The target is a DUF3293 domain-containing protein from Nitrosomonadales.

Target sequence: MITSPLLESYESADYHVDASPSFILKIGIHSPELESIYKTSHKHTAAFITAFNPCSQELSNQENKDRNHKLENLIESLHVDYIHGEGKCGHEDWDGEESFLIFGISEKKASEIGKEFKQNAIVWCDKDAIPQLLLLK

Starting nanobody, numbered sequentially along the chain: QVQLVESGGGLVQPGGSLRLSCAASGFTFSRYTMNWYRQVPGQGLEWVTSIYTSGSTDYADSVKGRFTVSRDNPKSTVSLQMNSLKPEDTGVYYCMALRMKPEITFHWGQGTQVTVSS

A model of the two together, with the target as the first chain:
Amino acid sequence: MITSPLLESYESADYHVDASPSFILKIGIHSPELESIYKTSHKHTAAFITAFNPCSQELSNQENKDRNHKLENLIESLHVDYIHGEGKCGHEDWDGEESFLIFGISEKKASEIGKEFKQNAIVWCDKDAIPQLLLLK
Amino acid sequence: QVQLVESGGGLVQPGGSLRLSCAASGFTFSRYTMNWYRQVPGQGLEWVTSIYTSGSTDYADSVKGRFTVSRDNPKSTVSLQMNSLKPEDTGVYYCMALRMKPEITFHWGQGTQVTVSS
């Protein structure tokens, strides 16, 4: 079950995307960068997903990297475009979670991937390019 | 030393016209989609128009038929002709360049003020 402090942490986090320069996705805030990516690439959706710290249980750095390697292999098998990113609490000096922004993926498929990697939530971006928290329970 | 510099903003009465220009340097202009965004006071950035590398264009419904975007690749400029201006068009207008390949790359200008008021 997602606690109120954890939900607030997810909602306030910075979701960095490793474009040149990097840009930040924020829950509830329109992203002109993502919108322009959609228009130029003819994609209409994106999902920000990590395999780090399943069920918000802290794992070792090596375990988290191994899990993200599996996630990246899964993403590549879907033959979709993606870019590296990192979720980080913008107000705290916490370690970031290496992540992926995946373009042109369905909400259902993104949810399935998040659940497979035991994530409490993912960031879902529909055609309006306003990131939203998608709770996976 | 990448630069995007907007110009041509100003004060205009409702129904008037302005032509904005965005001069680019420091990157291969012809490989970028060029976008105009605007910031209305108290609101986020609103997409206005895009002109793609092919020369094709798209417009927000609120400006369609009144605004025309064009690009001059040899001069590395994009222009926005704004006709039949309304008070709701007031805002800071930014040009933004986006390239998908080989890496997603973008550049923002610093903006130019457009004020439509009696």

Every structure and binding effect described here is computed, not measured.

## Round 1: I104V and T105S

In the binder's CDR3, I104 packs against target A19, I37, I83 and F103, while T105 rests on target S20. With I104V and T105S, predicted binding drops sharply. V104 no longer reaches target F103, and S105 only grazes S20. Each mutation removes a methyl group, probably loosening the fit, but their effects cannot be separated.

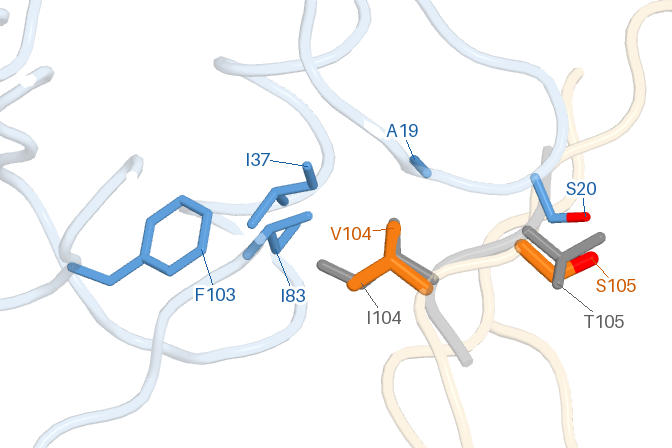
I104V and T105S beside target A19, S20, I37, I83 and F103, with old side chains gray, new ones orange and target residues blue. Dashes in these pictures mark polar contacts in a single prediction; some don't hold up in repeat predictions, and the text doesn't count them.

## Round 2: R99K

The binder's R99, in CDR3, has no steady target contact. Applied to the incumbent, still the starting design, R99K is predicted to be binding-neutral. Lysine keeps the charge and likewise touches nothing consistently, so the incumbent stays.

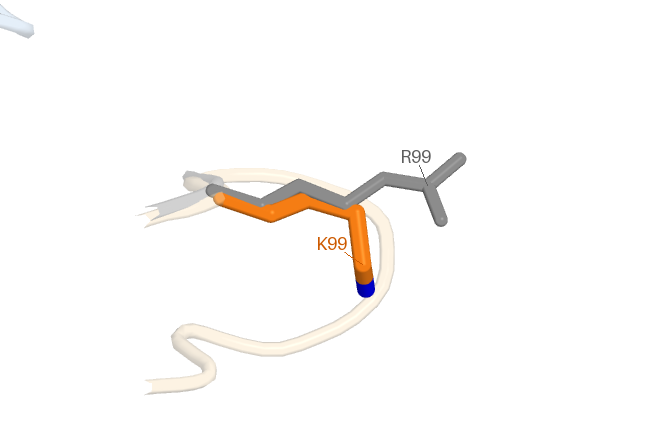
R99K, with no target residue close enough to draw.

## Round 3: R99K and E103R

R99K returns alongside E103R, which replaces a CDR3 glutamate that only brushes target S20. Following these mutations, the target is expected to be bound better, and both are carried forward. R103 hydrogen-bonds to the backbone of target D18 and A19 and packs on S20. Since R99K alone was neutral, the credit probably belongs to R103, whose long, positive side chain suits backbone carbonyls and the acidic D18.

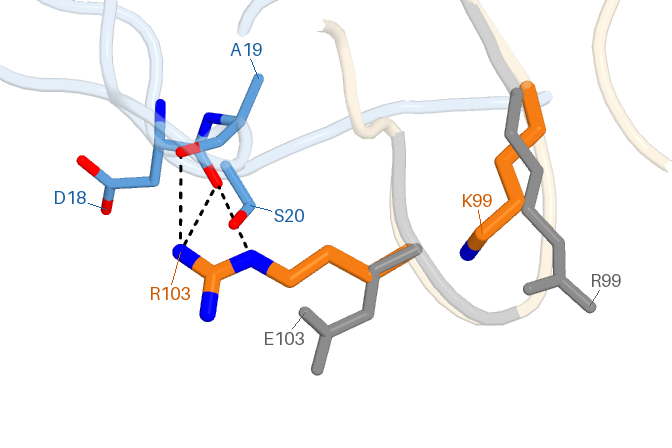
E103R and R99K, shown with target D18, A19 and S20.

## Round 4: R103W and T105N

R103W replaces the arginine holding the target's D18–S20 loop, and T105N alters another binder contact with S20. Binding falls in the model. W103 finds no steady partner, although N105 hydrogen-bonds to S20 and binder K101 forms a salt bridge with target D81. Losing arginine's hydrogen bonds is a plausible cause, but neither mutation is tested alone.

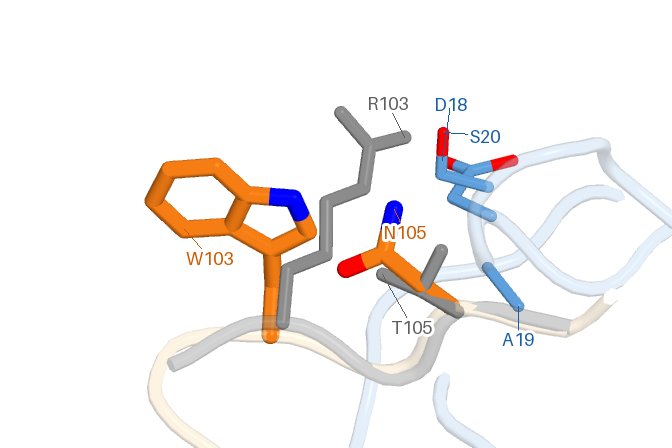
R103W and T105N near target D18, A19 and S20.

## Round 5: I104F

I104F puts an aromatic ring where the binder's isoleucine meets target A19, I37, I83 and F103. The mutation is predicted to disfavor binding. F104 keeps all those partners and the backbone hydrogen bond to S20, while binder L98 loses target T40. The ring may nudge the loop, though the contacts do not clearly explain the decline.

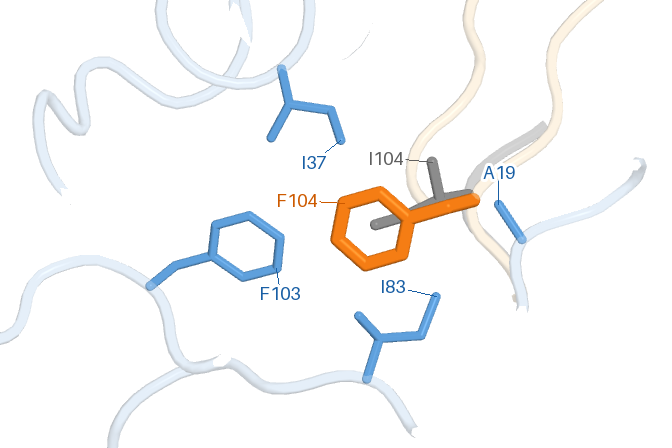
I104F among target A19, I37, I83 and F103.

## Round 6: M100H and T105Q

The binder's M100, in CDR3, lies against I37, T40 and S41 of a target helix, and T105 touches target S20. After M100H and T105Q, the target is expected to be bound far worse. The model cannot place this variant reliably, leaving no contacts to read. A rigid, polar histidine may fit the helix less well than methionine, but glutamine could also be responsible.

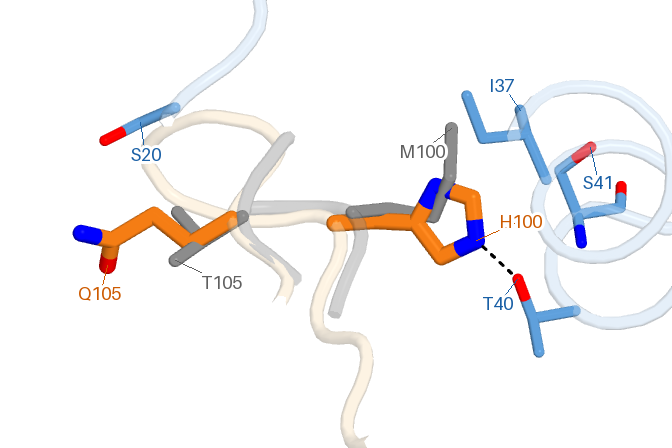
M100H and T105Q with target S20, I37, T40 and S41.

## Round 7: I104Y

I104Y brings a different ring to the binder isoleucine's hydrophobic site, formed by target A19, I37, I83 and F103. Modelled binding holds steady, and the incumbent remains. Y104 loses target F103 but keeps the other partners, while several binder contacts with target I37 and T40 rearrange. The site evidently can accommodate a ring, and the contacts leave unclear why tyrosine fares better than phenylalanine.

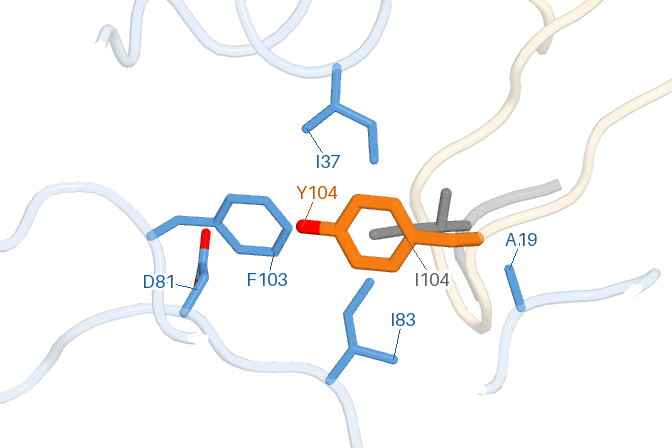
I104Y beside target A19, I37, D81, I83 and F103.

## Round 8: F106W

The binder's F106, in CDR3, packs against target P21, F23 and E33, and its backbone hydrogen-bonds to that of S20. Applied to the incumbent, F106W strongly disfavors predicted binding. No dependable binding geometry emerges. Tryptophan's double ring is probably too bulky for this space between loop and helix.

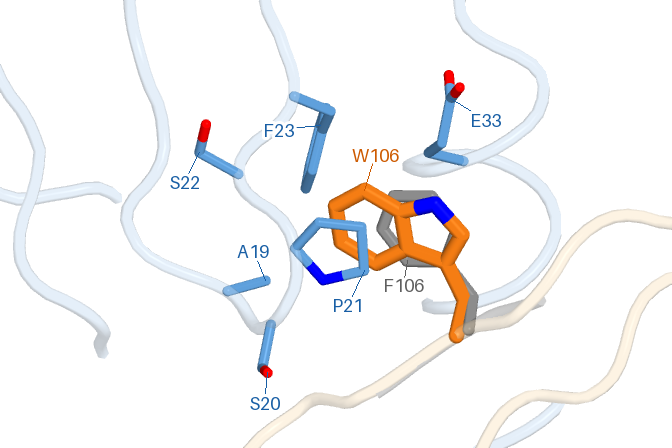
F106W near target S20, P21, F23 and E33.

## Round 9: L98E, R103F, I104Y and F106Y

L98E changes a CDR3 leucine lying on target S36, I37 and T40. R103F, I104Y and F106Y change three binder residues that grip the target loop around S20. Following all four, the target is expected to be bound much more weakly. The variant's placement is uncertain. Burying a charge at 98 and removing arginine's hydrogen bonds could both hurt, but no single cause is isolated.

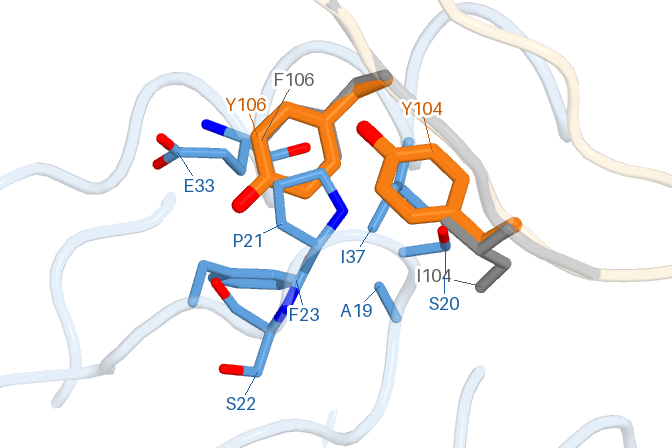
I104Y and F106Y, laid onto the incumbent's pose, near target A19, S20, P21, F23, E33 and I37.

## Round 10: N35Y

The binder's N35, in CDR1, makes only a glancing contact with target S36. With N35Y, computed binding drops steeply, and no convincing complex forms. There is probably too little room for tyrosine against the helix: a light contact need not mean an empty cavity.

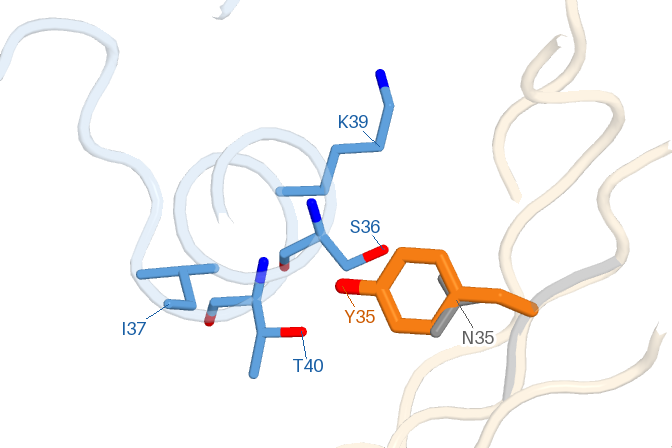
N35Y, laid onto the incumbent's pose, beside target S36, I37, K39 and T40.

## Round 11: F106Y

F106Y, now alone, adds a hydroxyl to the binder ring that sits against target P21, F23 and E33. The mutation is predicted to favor binding and joins the incumbent. Y106 keeps those contacts, also packs on S20, and gains hydrogen bonds to the backbone of target P21 and S22. Tyrosine apparently preserves the ring's fit while satisfying nearby polar groups. Its presence in round 9 shows how a combination can hide a useful mutation.

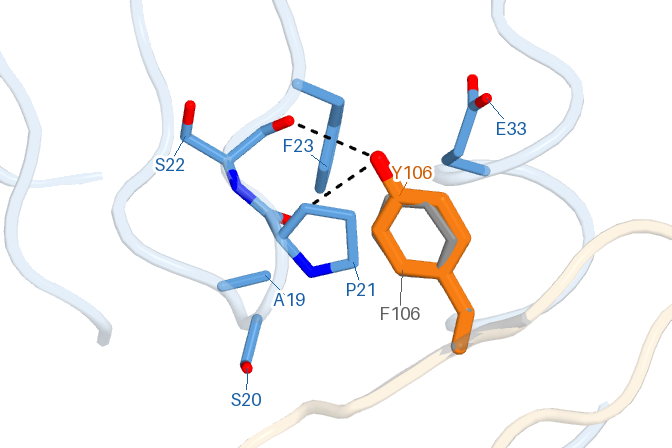
F106Y with target S20, P21, S22, F23 and E33.

## Round 12: N35L and L98F

The binder's N35 skims target S36, while L98 packs on S36, I37 and T40. After N35L and L98F, the target is expected to be bound far less well. The model settles on no trustworthy arrangement. Together, the new side chains may crowd the same stretch of helix, though either could be the problem.

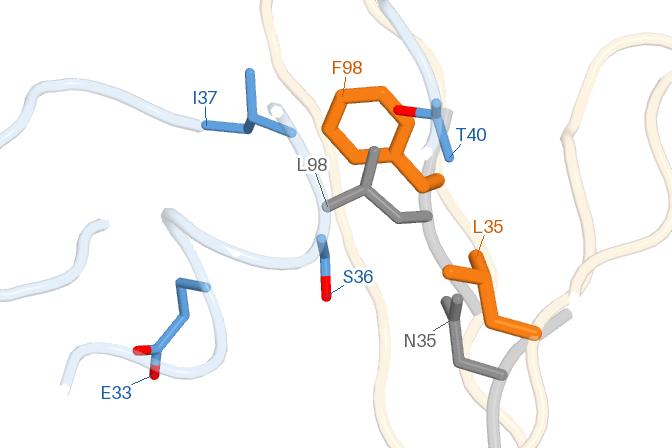
N35L and L98F facing target E33, S36, I37 and T40.

## Round 13: Y106Q

Y106Q replaces the binder tyrosine that packs on target S20, P21, F23 and E33 and hydrogen-bonds to the loop backbone. Predicted binding plunges, with no reliable docking. Glutamine can form hydrogen bonds but lacks a flat ring, suggesting that aromatic packing is central here.

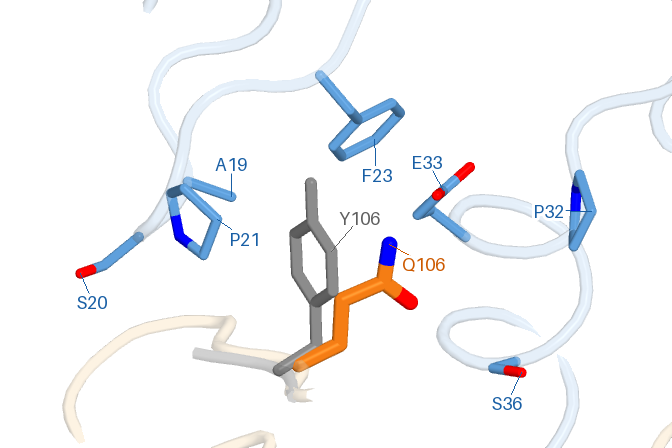
Y106Q, laid onto the incumbent's pose, near target S20, P21, F23 and E33.

## Round 14: S50Q, L98N, M100H and Y106F

S50Q enlarges a CDR2 serine that grazes target K39. L98N and M100H make the binder's contacts along target S36–S41 more polar, and Y106F removes the hydroxyl near target P21 and S22. Applied to the incumbent, the set heavily disfavors modelled binding. The binder's position becomes uncertain. Lost hydrophobic packing and hydrogen bonds may both contribute.

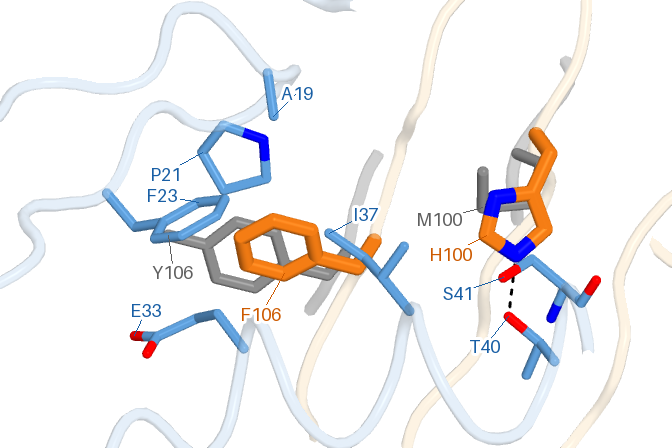
Y106F and M100H with target P21, F23, E33, I37, T40 and S41.

## Round 15: T57A

The binder's T57, in CDR2, has no lasting contact with the target. Following T57A, the target is expected to be bound about as well as before. Alanine also stays clear of the interface, which likely explains the indifference, and the mutation is not kept.

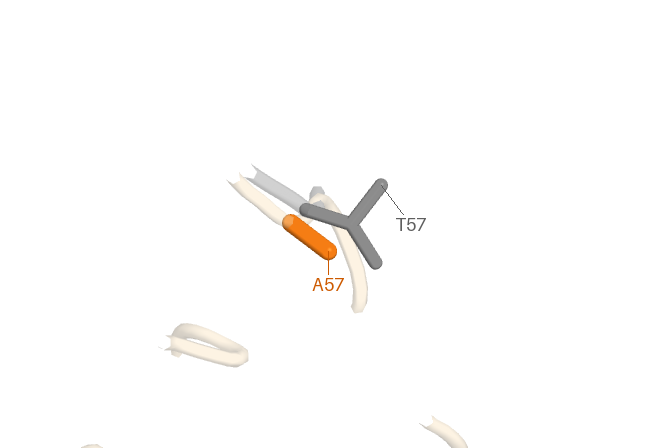
T57A, with no target residue near enough to show.

## Round 16: I104H and Y106H

The binder's I104 occupies the hydrophobic site around target I37 and I83, and Y106 lies against target P21 and F23. With I104H and Y106H, binding falls sharply in the model, and no credible complex is found. Histidine's small, polar ring may pack poorly at either site, and the round cannot tell which.

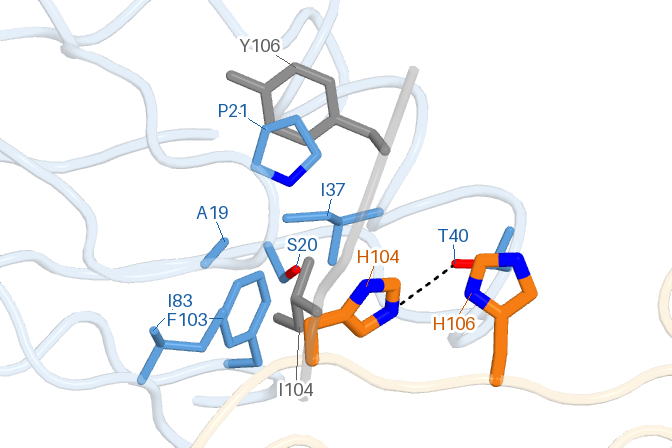
I104H and Y106H near target A19, S20, P21, I37, I83 and F103.

## Round 17: R31D, Y52R, S54D and M100L

R31D in CDR1 and S54D in CDR2 change binder residues without steady target contacts. Y52R replaces a CDR2 tyrosine resting on target K39, and M100L replaces the methionine on target I37, T40 and S41. Together they are predicted to favor binding, and all four are carried forward.

R52 hydrogen-bonds to the backbone of target K39 and to H42, against which it also packs. L100 keeps T40 and S41 but loses I37, and neither aspartate engages the target. Binder K101 gains a salt bridge to target D81, while binder Y37 loses its hydrogen bond to target E35. Arginine's reach to the helix end is a plausible benefit, but no mutation can be credited individually.

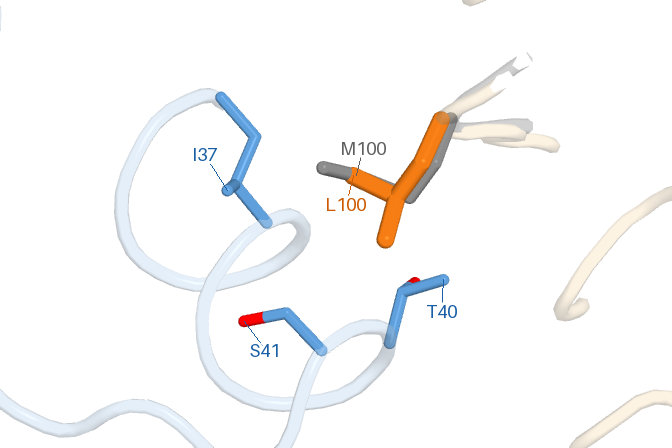
M100L beside target I37, T40 and S41.

## Round 18: L100T and Y106E

The binder's L100 packs on target T40 and S41, and Y106 holds the target's S20–F23 stretch. After L100T and Y106E, the target is expected to be bound far worse. The variant has no well-defined placement. Glutamate removes the ring and brings negative charge near target E33, while threonine offers less packing surface, so either could contribute.

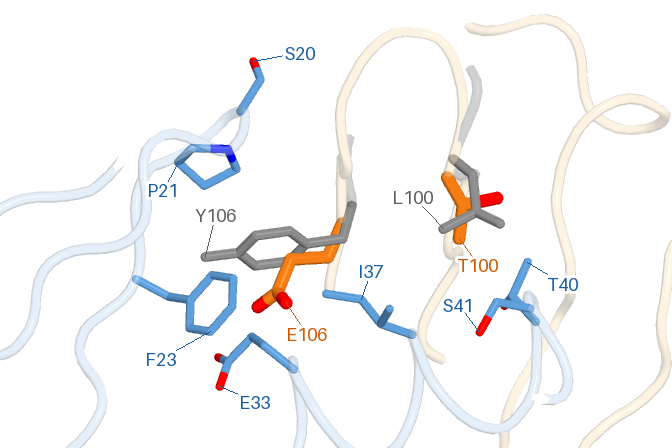
L100T and Y106E, laid onto the incumbent's pose, near target S20, P21, F23, E33, T40 and S41.

## The resulting design

The best design is the incumbent from round 17, carrying R31D, Y52R, S54D, R99K, M100L, E103R and F106Y. It is predicted to bind far better than the starting nanobody, with a confidently modelled interface.

Final sequence: QVQLVESGGGLVQPGGSLRLSCAASGFTFSDYTMNWYRQVPGQGLEWVTSIRTDGSTDYADSVKGRFTVSRDNPKSTVSLQMNSLKPEDTGVYYCMALKLKPRITYHWGQGTQVTVSS

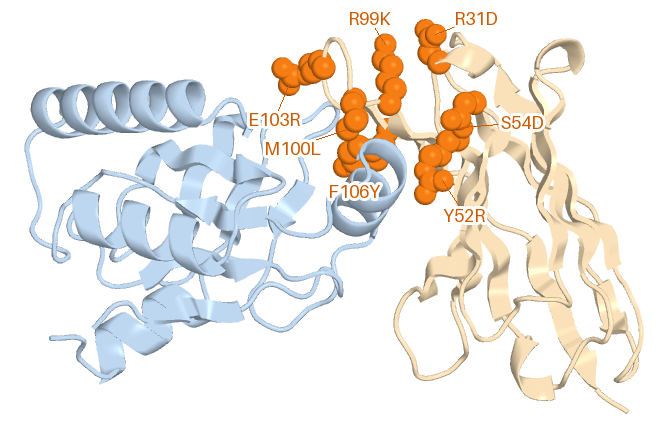
The whole final complex, with the target pale blue, the binder pale orange and the mutated side chains as orange spheres.

## What this target wants

At the target's D18–S22 loop, the predictions favor a CDR3 that pairs backbones with S20 through binder positions 104 and 106. They favor arginine at 103, which finally also forms a salt bridge with target D18, and tyrosine at 106, combining ring packing with hydrogen bonds. Position 104 suits isoleucine, with tyrosine tolerated, and 105 retains threonine.

Along the target's P32–S41 helix, the favored binder has leucine at 98, leucine or methionine at 100, and arginine at 52 reaching target H42, though that arginine was tested only in combination. Binder T33 hydrogen-bonds to target T40, and framework residues Y37, L45, W47 and W108 supply further packing.

The predictions argue against tryptophan or glutamine at binder position 106, phenylalanine at 104 and tyrosine at 35. Polar replacements at 98 and 100 also look unfavorable, although they appeared only alongside other mutations.